Engineer: The target is a YhcG N-terminal domain-containing protein from Pseudomonadota.

Target sequence: MTTPLIPQSDFNEITQLIHAARQRAVQAVNTGLIELYWQVGQFISRKIEQAEWGNGVVAQLAEHLARTQPGLRGFTRPNLFRMRQFYEGRIQL

Starting minibinder: SPNISLEALLSFAQYLAREADKLVKEYAKKAKNPEKLEKFESRLNALAEAREEAAEEGDYEGMAELDAEFLELMDEIEEEIEEAQ

Here is the predicted structure of the unmutated complex.
Amino acid sequence: MTTPLIPQSDFNEITQLIHAARQRAVQAVNTGLIELYWQVGQFISRKIEQAEWGNGVVAQLAEHLARTQPGLRGFTRPNLFRMRQFYEGRIQL
Amino acid sequence: SPNISLEALLSFAQYLAREADKLVKEYAKKAKNPEKLEKFESRLNALAEAREEAAEEGDYEGMAELDAEFLELMDEIEEEIEEAQ
Repeated sequence: MTTPLIPQSDFNEITQLIHAARQRAVQAVNTGLIELYWQVGQFISRKIEQAEWGNGVVAQLAEHLARTQPGLRGFTRPNLFRMRQFYEGRIQL
Repeated sequence: SPNISLEALLSFAQYLAREADKLVKEYAKKAKNPEKLEKFESRLNALAEAREEAAEEGDYEGMAELDAEFLELMDEIEEEIEEAQ
């Protein structure tokens, strides 16, 4: 069988972070959203800095989330990079 | 749980508001739908005003909710920009 070109296990890990945050949001205040954005940014930053993700993987993640998380908004490619900037503390104003 | 500083939280909110403003201005240059432009501008202004009020009151949970609304607004604007090309 062909070897997967997509880091699917990494995508599943981010998907679980989102799933847990959605469950907390049903029962709790929205401070979990800030943690989610920071954690997603952290994950992306580490994968890119460690050269585990190549060009186009963040776009593939955005497409994956759009398909597997109906009703999830705000996780397009540009926004995922904004979450990366949040974690990295390199916000350009 | 990560220990996110107040400074980082406030910087992110300011960053998102600035990014949304850039996108509204880009949409205004590229699109010929004044009704959608007016709605985007109205939503941006309402969110920016709510963010300023939340920051003054120290309502950091409210600011997190507004960050999500800014991100959603930006997704909508980017989709419309892409459709106008």

Analyst: Nothing here is measured: every structure and every effect on binding is a model's prediction.

Engineer: In the binder's third helix, Glu76 forms a salt bridge with the target's Arg73. Is the E76Y mutant going to bind worse?

Analyst: Yes, it is predicted to, and it has no reliable docked position. Tyrosine lacks a negative charge, so losing the salt bridge is the likely cause.

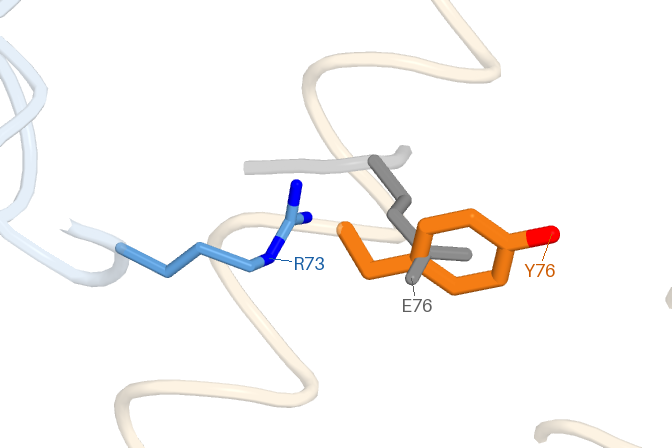
E76Y beside target Arg73, with the old side chain gray, the new one orange and target residues blue. These views use one predicted model apiece and draw its polar contacts as dashes; the description keeps to bonds found in a majority of the models.

Engineer: Leu16, in the binder's first helix, only grazes the target's Arg82. Does L16A tighten or loosen binding?

Analyst: It loosens it, going by the prediction, and the placement becomes uncertain. So faint a contact hardly explains that; leucine may also support the binder's own helix packing.

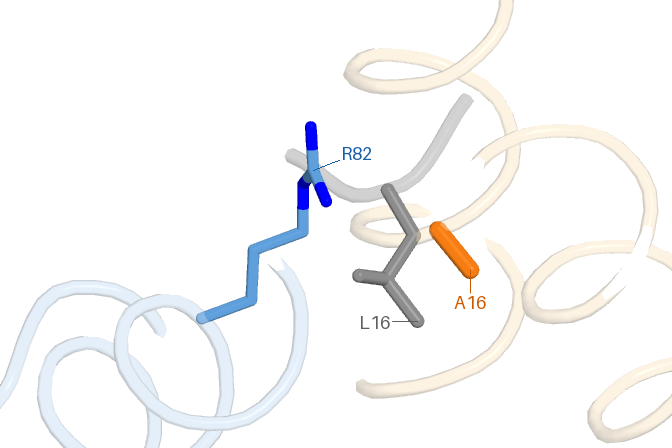
L16A with target Arg82.

Engineer: Phe12, on the same helix, rests against the target's Tyr37 and Phe86. How would F12L fare against the working design?

Analyst: Likely worse, with no dependable model of the complex. Leucine is still hydrophobic, but probably cannot match a broad, flat ring against those aromatic neighbours.

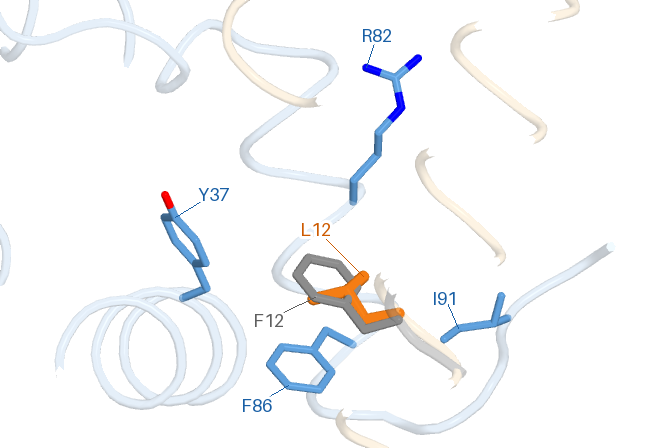
F12L, overlaid on the earlier design's pose, with target Tyr37, Arg82, Phe86 and Ile91.

Engineer: Ala68, in the binder's third helix, brushes the target's Leu33 and Tyr37. Does A68D outperform the working design?

Analyst: No, it is predicted to underperform, and its binding mode is unclear. Pushing a charge against a hydrophobic surface probably costs it water without supplying a partner.

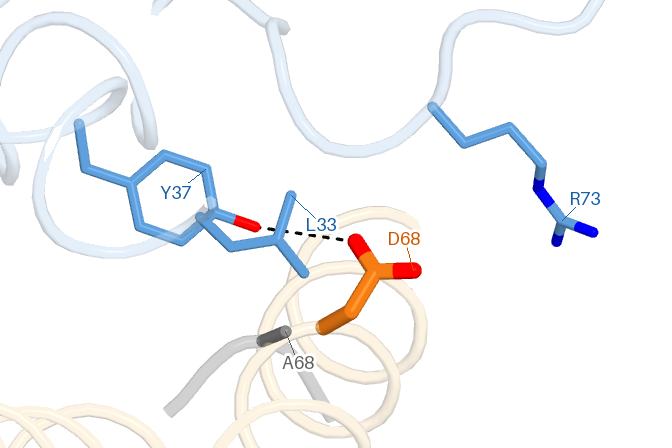
A68D with target Leu33, Tyr37 and Arg73.

Engineer: Take L23F and D75G together. The binder's Leu23, in the first helix, skims the target's Arg82. Its Asp75, in the third, lies against the target's Gly74 and Thr76, hydrogen bonding to the Gly74 backbone, Thr76 and Asn79. Better, worse or equivalent?

Analyst: A worse binder by prediction, with no trustworthy pose. Glycine gives up those side-chain bonds and tends to destabilize helices, while phenylalanine could crowd its neighbours. Either edit may be responsible.

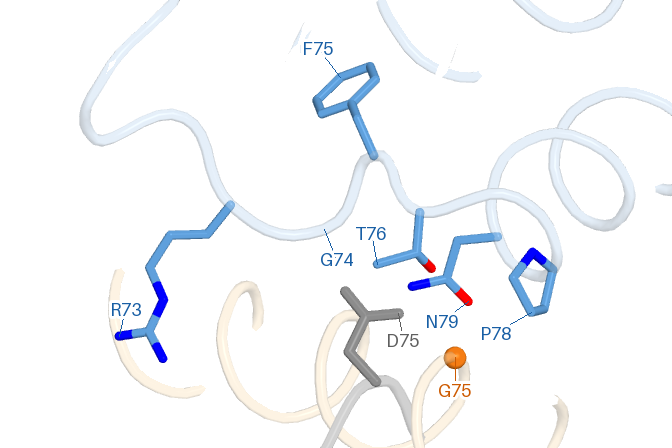
D75G with target Arg73, Gly74, Phe75, Thr76, Pro78 and Asn79.

Engineer: Ile4, in the binder's opening loop, nestles against the target's Ile34 and Trp38. Is I4T likely to strengthen binding?

Analyst: No, the model suggests it weakens it, and cannot place the mutant with confidence. Threonine keeps the branched shape but is smaller and polar, presumably a poorer cover for this greasy patch.

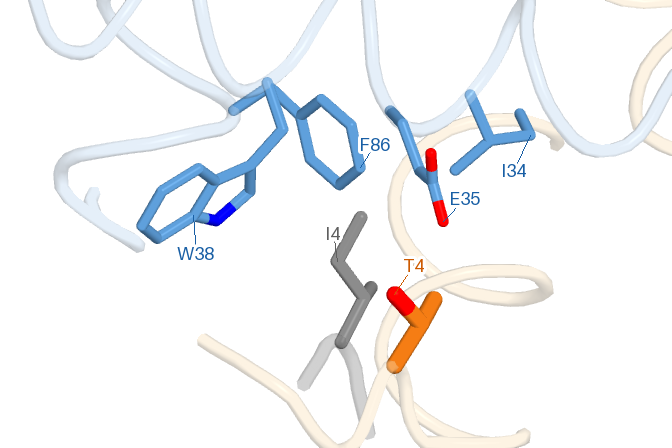
I4T, overlaid on the earlier design's pose, with target Ile34, Glu35, Trp38 and Phe86.

Engineer: The binder's Glu72, in the third helix, leans on the target's Arg73. Is E72D going to bind worse?

Analyst: Yes, that is the prediction, and the docking is uncertain. The charge is unchanged, so the loss may come from aspartate offering less nonpolar surface to the arginine, or from its lower helix preference.

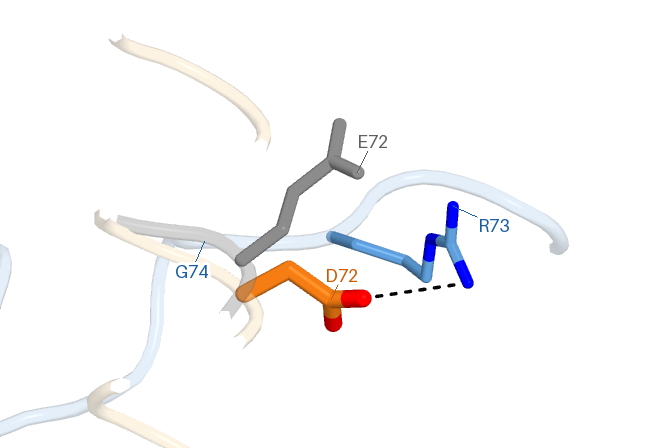
E72D with target Arg73 and Gly74.

Engineer: Back to the binder's Glu76 and its salt bridge to target Arg73. With E76D, is binding tightened or loosened?

Analyst: Greatly tightened, by the look of the prediction, and this becomes the working design. Asp76 keeps the salt bridge. A shorter, less flexible side chain may hold the charge in a better place, though the contacts alone don't explain so large a gain.

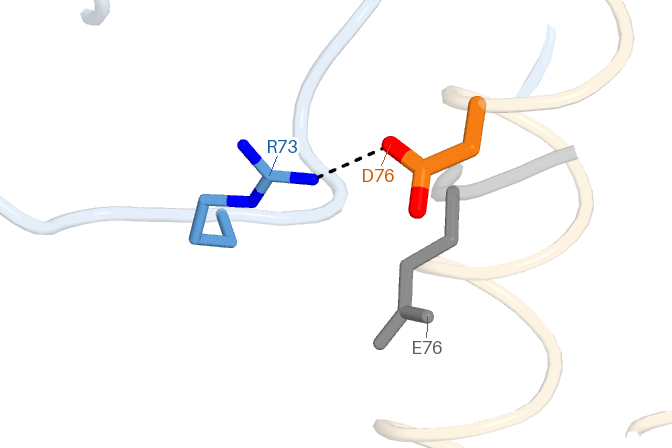
E76D with target Arg73.

Engineer: Leu71, in the binder's third helix, sits against the target's Tyr37 and Asn79, and its backbone hydrogen bonds to Asn79. How would L71H fare?

Analyst: Likely far worse than the working design, with no credible pose. A backbone bond needs no particular side chain, so the trouble is probably a rigid, polar ring replacing leucine's hydrophobic packing.

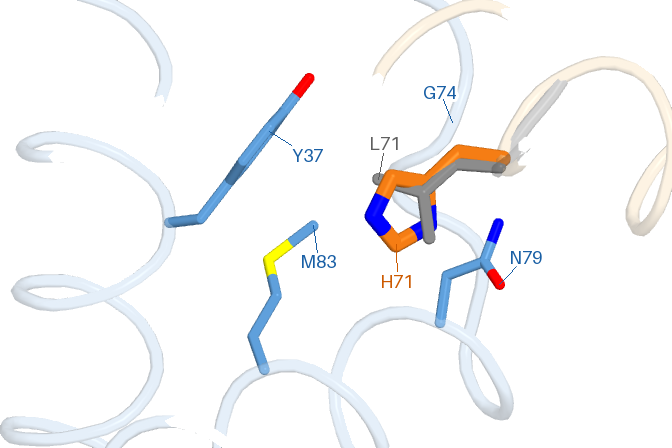
L71H, overlaid on the earlier design's pose, with target Tyr37, Gly74, Asn79 and Met83.

Engineer: Ala8, in the binder's first helix, just reaches the target's Phe86. Does A8F outperform the working design?

Analyst: No, it is predicted to underperform badly. Phe8 contacts the target's Ile34, Trp38, Phe86 and Arg90, but the binder shifts. Its Glu7 gains a salt bridge to target Arg90 and its Tyr15 makes new contacts, while its Pro2 and Ile4 lose the target's Gln39 and Trp38, respectively. The bulky ring seems to lever the binder out of a better fit.

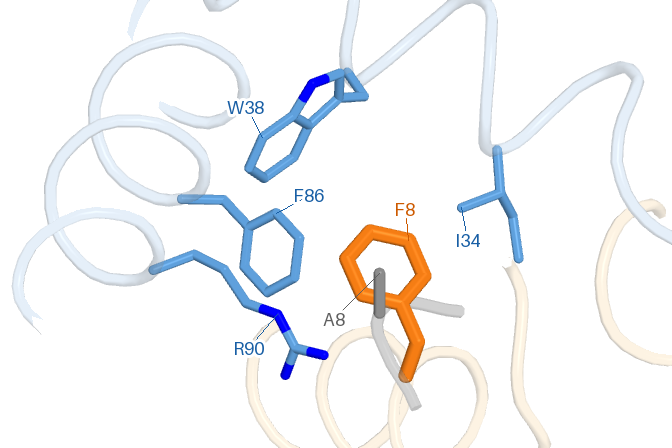
A8F with target Ile34, Trp38, Phe86 and Arg90.

Engineer: Consider S11K with E72V. The binder's Ser11, in the first helix, lightly touches the target's Ile91 and Leu93, and its Glu72 lies against target Arg73. Better, worse or equivalent?

Analyst: A better binder in the model, so both edits join the working design. Lys11 only grazes the target's Gly89 and Ile91, while Val72 still packs against Arg73. Together with E72D, this suggests position 72 needs nonpolar surface more than charge, but neither edit can be credited alone.

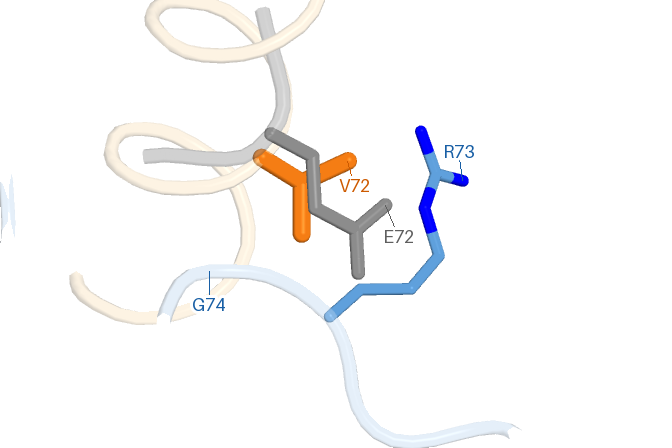
E72V with target Arg73 and Gly74.

Engineer: The binder's Asp75 hydrogen bonds to the target's Gly74 backbone, Thr76 and Asn79, and also packs against Thr76. Is D75E likely to strengthen binding?

Analyst: Yes, the prediction improves, and the edit is kept. Glu75 gives up the bonds to Thr76 and Asn79, but retains the Gly74 bond and the Thr76 packing. It also lies against the target's Arg73 and forms a salt bridge with it, so the extra reach probably makes the trade worthwhile.

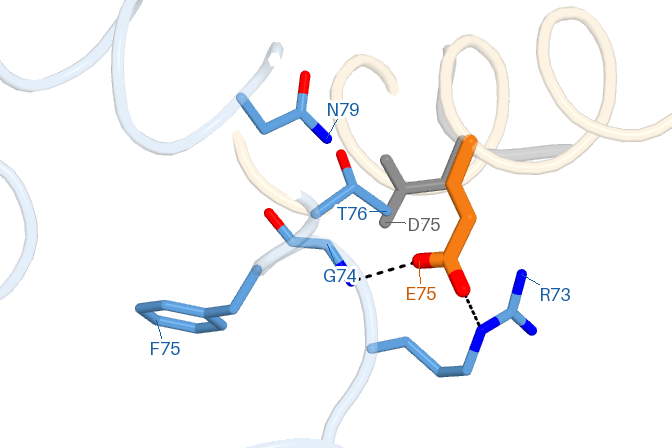
D75E with target Arg73, Gly74, Phe75, Thr76 and Asn79.

Engineer: Asp67, in the binder's third helix, has only glancing contact with the target's Ile34 and Tyr37. Is D67A going to bind worse?

Analyst: No, about equally in the model, and the working design stands. Ala67 still brushes Ile34. The binder's Ile4 picks up target Phe86 and its Arg18 engages target Leu93, while its Phe12 loses target Tyr37. The aspartate apparently contributes little.

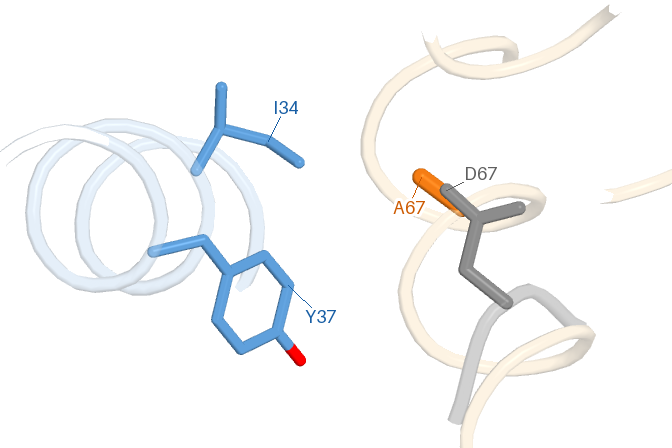
D67A with target Ile34 and Tyr37.

Engineer: In the working design, the binder's loop residue Pro2 scarcely meets the target's Glu35. Does P2V tighten or loosen binding?

Analyst: Seemingly neither, as modelled, so it isn't adopted. Val2 packs against the target's Glu35, Trp38 and Gln39, and its backbone hydrogen bonds to Asn30. The binder's Ile4 trades target Glu35 for Phe86, and its Arg18 reaches target Leu93. Extra contacts at a flexible chain end may be worth little.

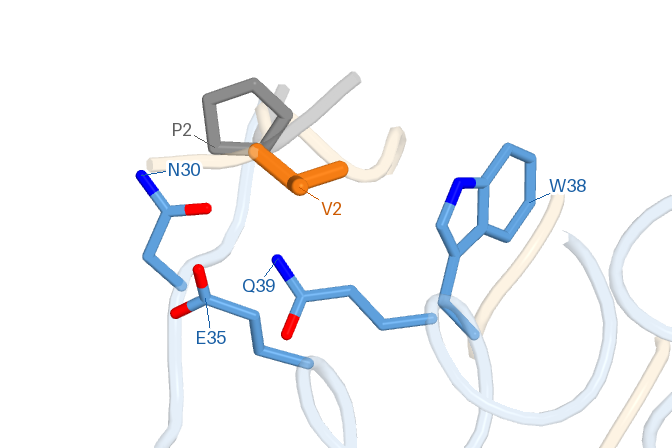
P2V, with the old binder overlaid on the new pose, beside target Asn30, Glu35, Trp38 and Gln39.

Engineer: The binder's Glu19, in the first helix, and Met74, in the third, both press against the target's Arg82, and Glu19 forms a salt bridge with it. How would E19M with M74D fare?

Analyst: Likely far worse than the working design, and no pose is convincing. The pair swaps where the acid and the methionine sit. Arg82 may need the charge and the nonpolar support where they were, though the two edits' effects can't be separated.

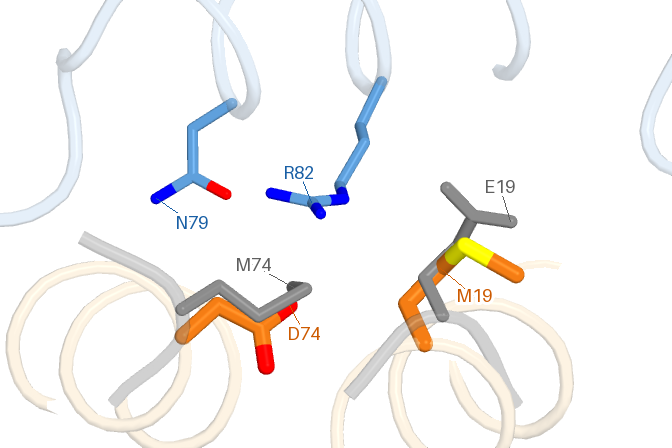
M74D and E19M with target Asn79 and Arg82.

Engineer: Tyr15, in the binder's first helix, lies along the target's Arg82 and Gln85. Does Y15F outperform the working design?

Analyst: No, they are predicted to perform alike, and tyrosine stays. Phe15 keeps the same partners, suggesting that the ring does the packing and the hydroxyl is dispensable.

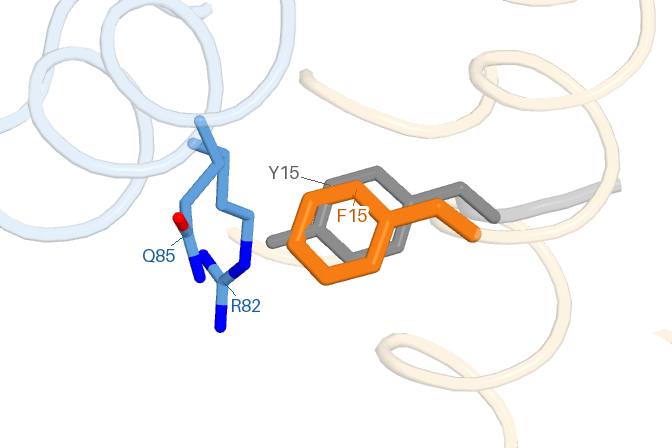
Y15F with target Arg82 and Gln85.

Engineer: Take E61N with A64N, both in the binder's third helix. Glu61 skims the target's Asn30, and Ala64 its Leu33, Ile34 and Tyr37. Better, worse or equivalent?

Analyst: Equivalent by prediction, so neither is kept. Asn61 grazes the target's Ala28 and Val29, while Asn64 packs against Ile34 and hydrogen bonds to its backbone. The binder's Ile4 leaves the target's Ile34 and Glu35 for Asn30 and Phe86, so gains and losses may cancel.

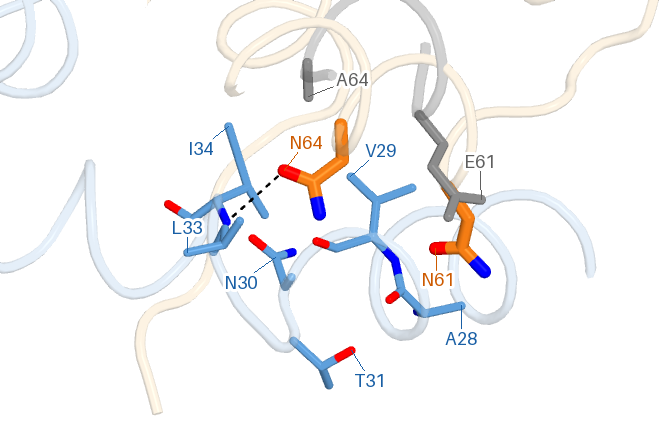
A64N and E61N with target Ala28, Val29, Asn30, Thr31, Leu33 and Ile34.

Engineer: Which design is best overall?

Analyst: The one carrying S11K, E72V, D75E and E76D. It is predicted to bind far better than the start, with a confidently modelled interface.

Its sequence: SPNISLEALLKFAQYLAREADKLVKEYAKKAKNPEKLEKFESRLNALAEAREEAAEEGDYEGMAELDAEFLVLMEDIEEEIEEAQ

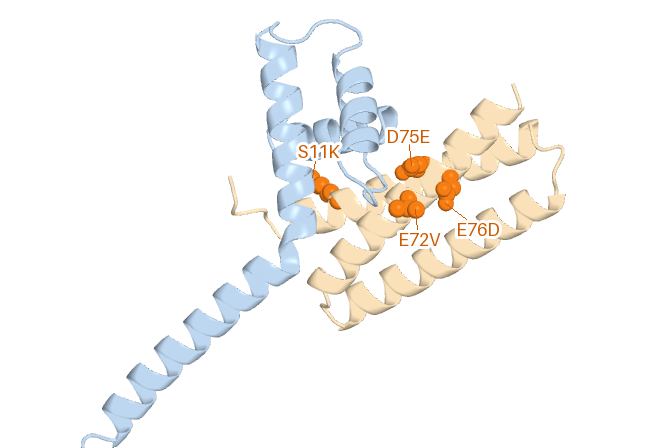
The whole final complex, with the target pale blue, the binder pale orange and the side chains changed from the start as orange spheres.

Engineer: What does this target want from a binder?

Analyst: The predictions favor hydrophobic cover for the target's Ile34, Tyr37, Trp38 and Phe86, supplied by the binder's Ile4, Leu9, aromatic Phe12 and Leu71.

They also favor acids and packing around the target's arginines. Arg73 takes a longer acid at binder position 75 and a shorter one at 76, with Val72 alongside. Arg82 pairs with the binder's Glu19 and Glu78, and is flanked by its Leu16, Met74 and either tyrosine or phenylalanine at 15.

On the binder, they argue against shrinking Phe12 or Leu16, making Ile4 or Leu71 polar, putting aspartate at 68 or 72, adding a bulky ring at 8, replacing the acid at 76 with tyrosine, or swapping the chemistry of 19 and 74. Positions 2, 61, 64 and 67 tolerate the edits tried, but new contacts there bring no predicted gain.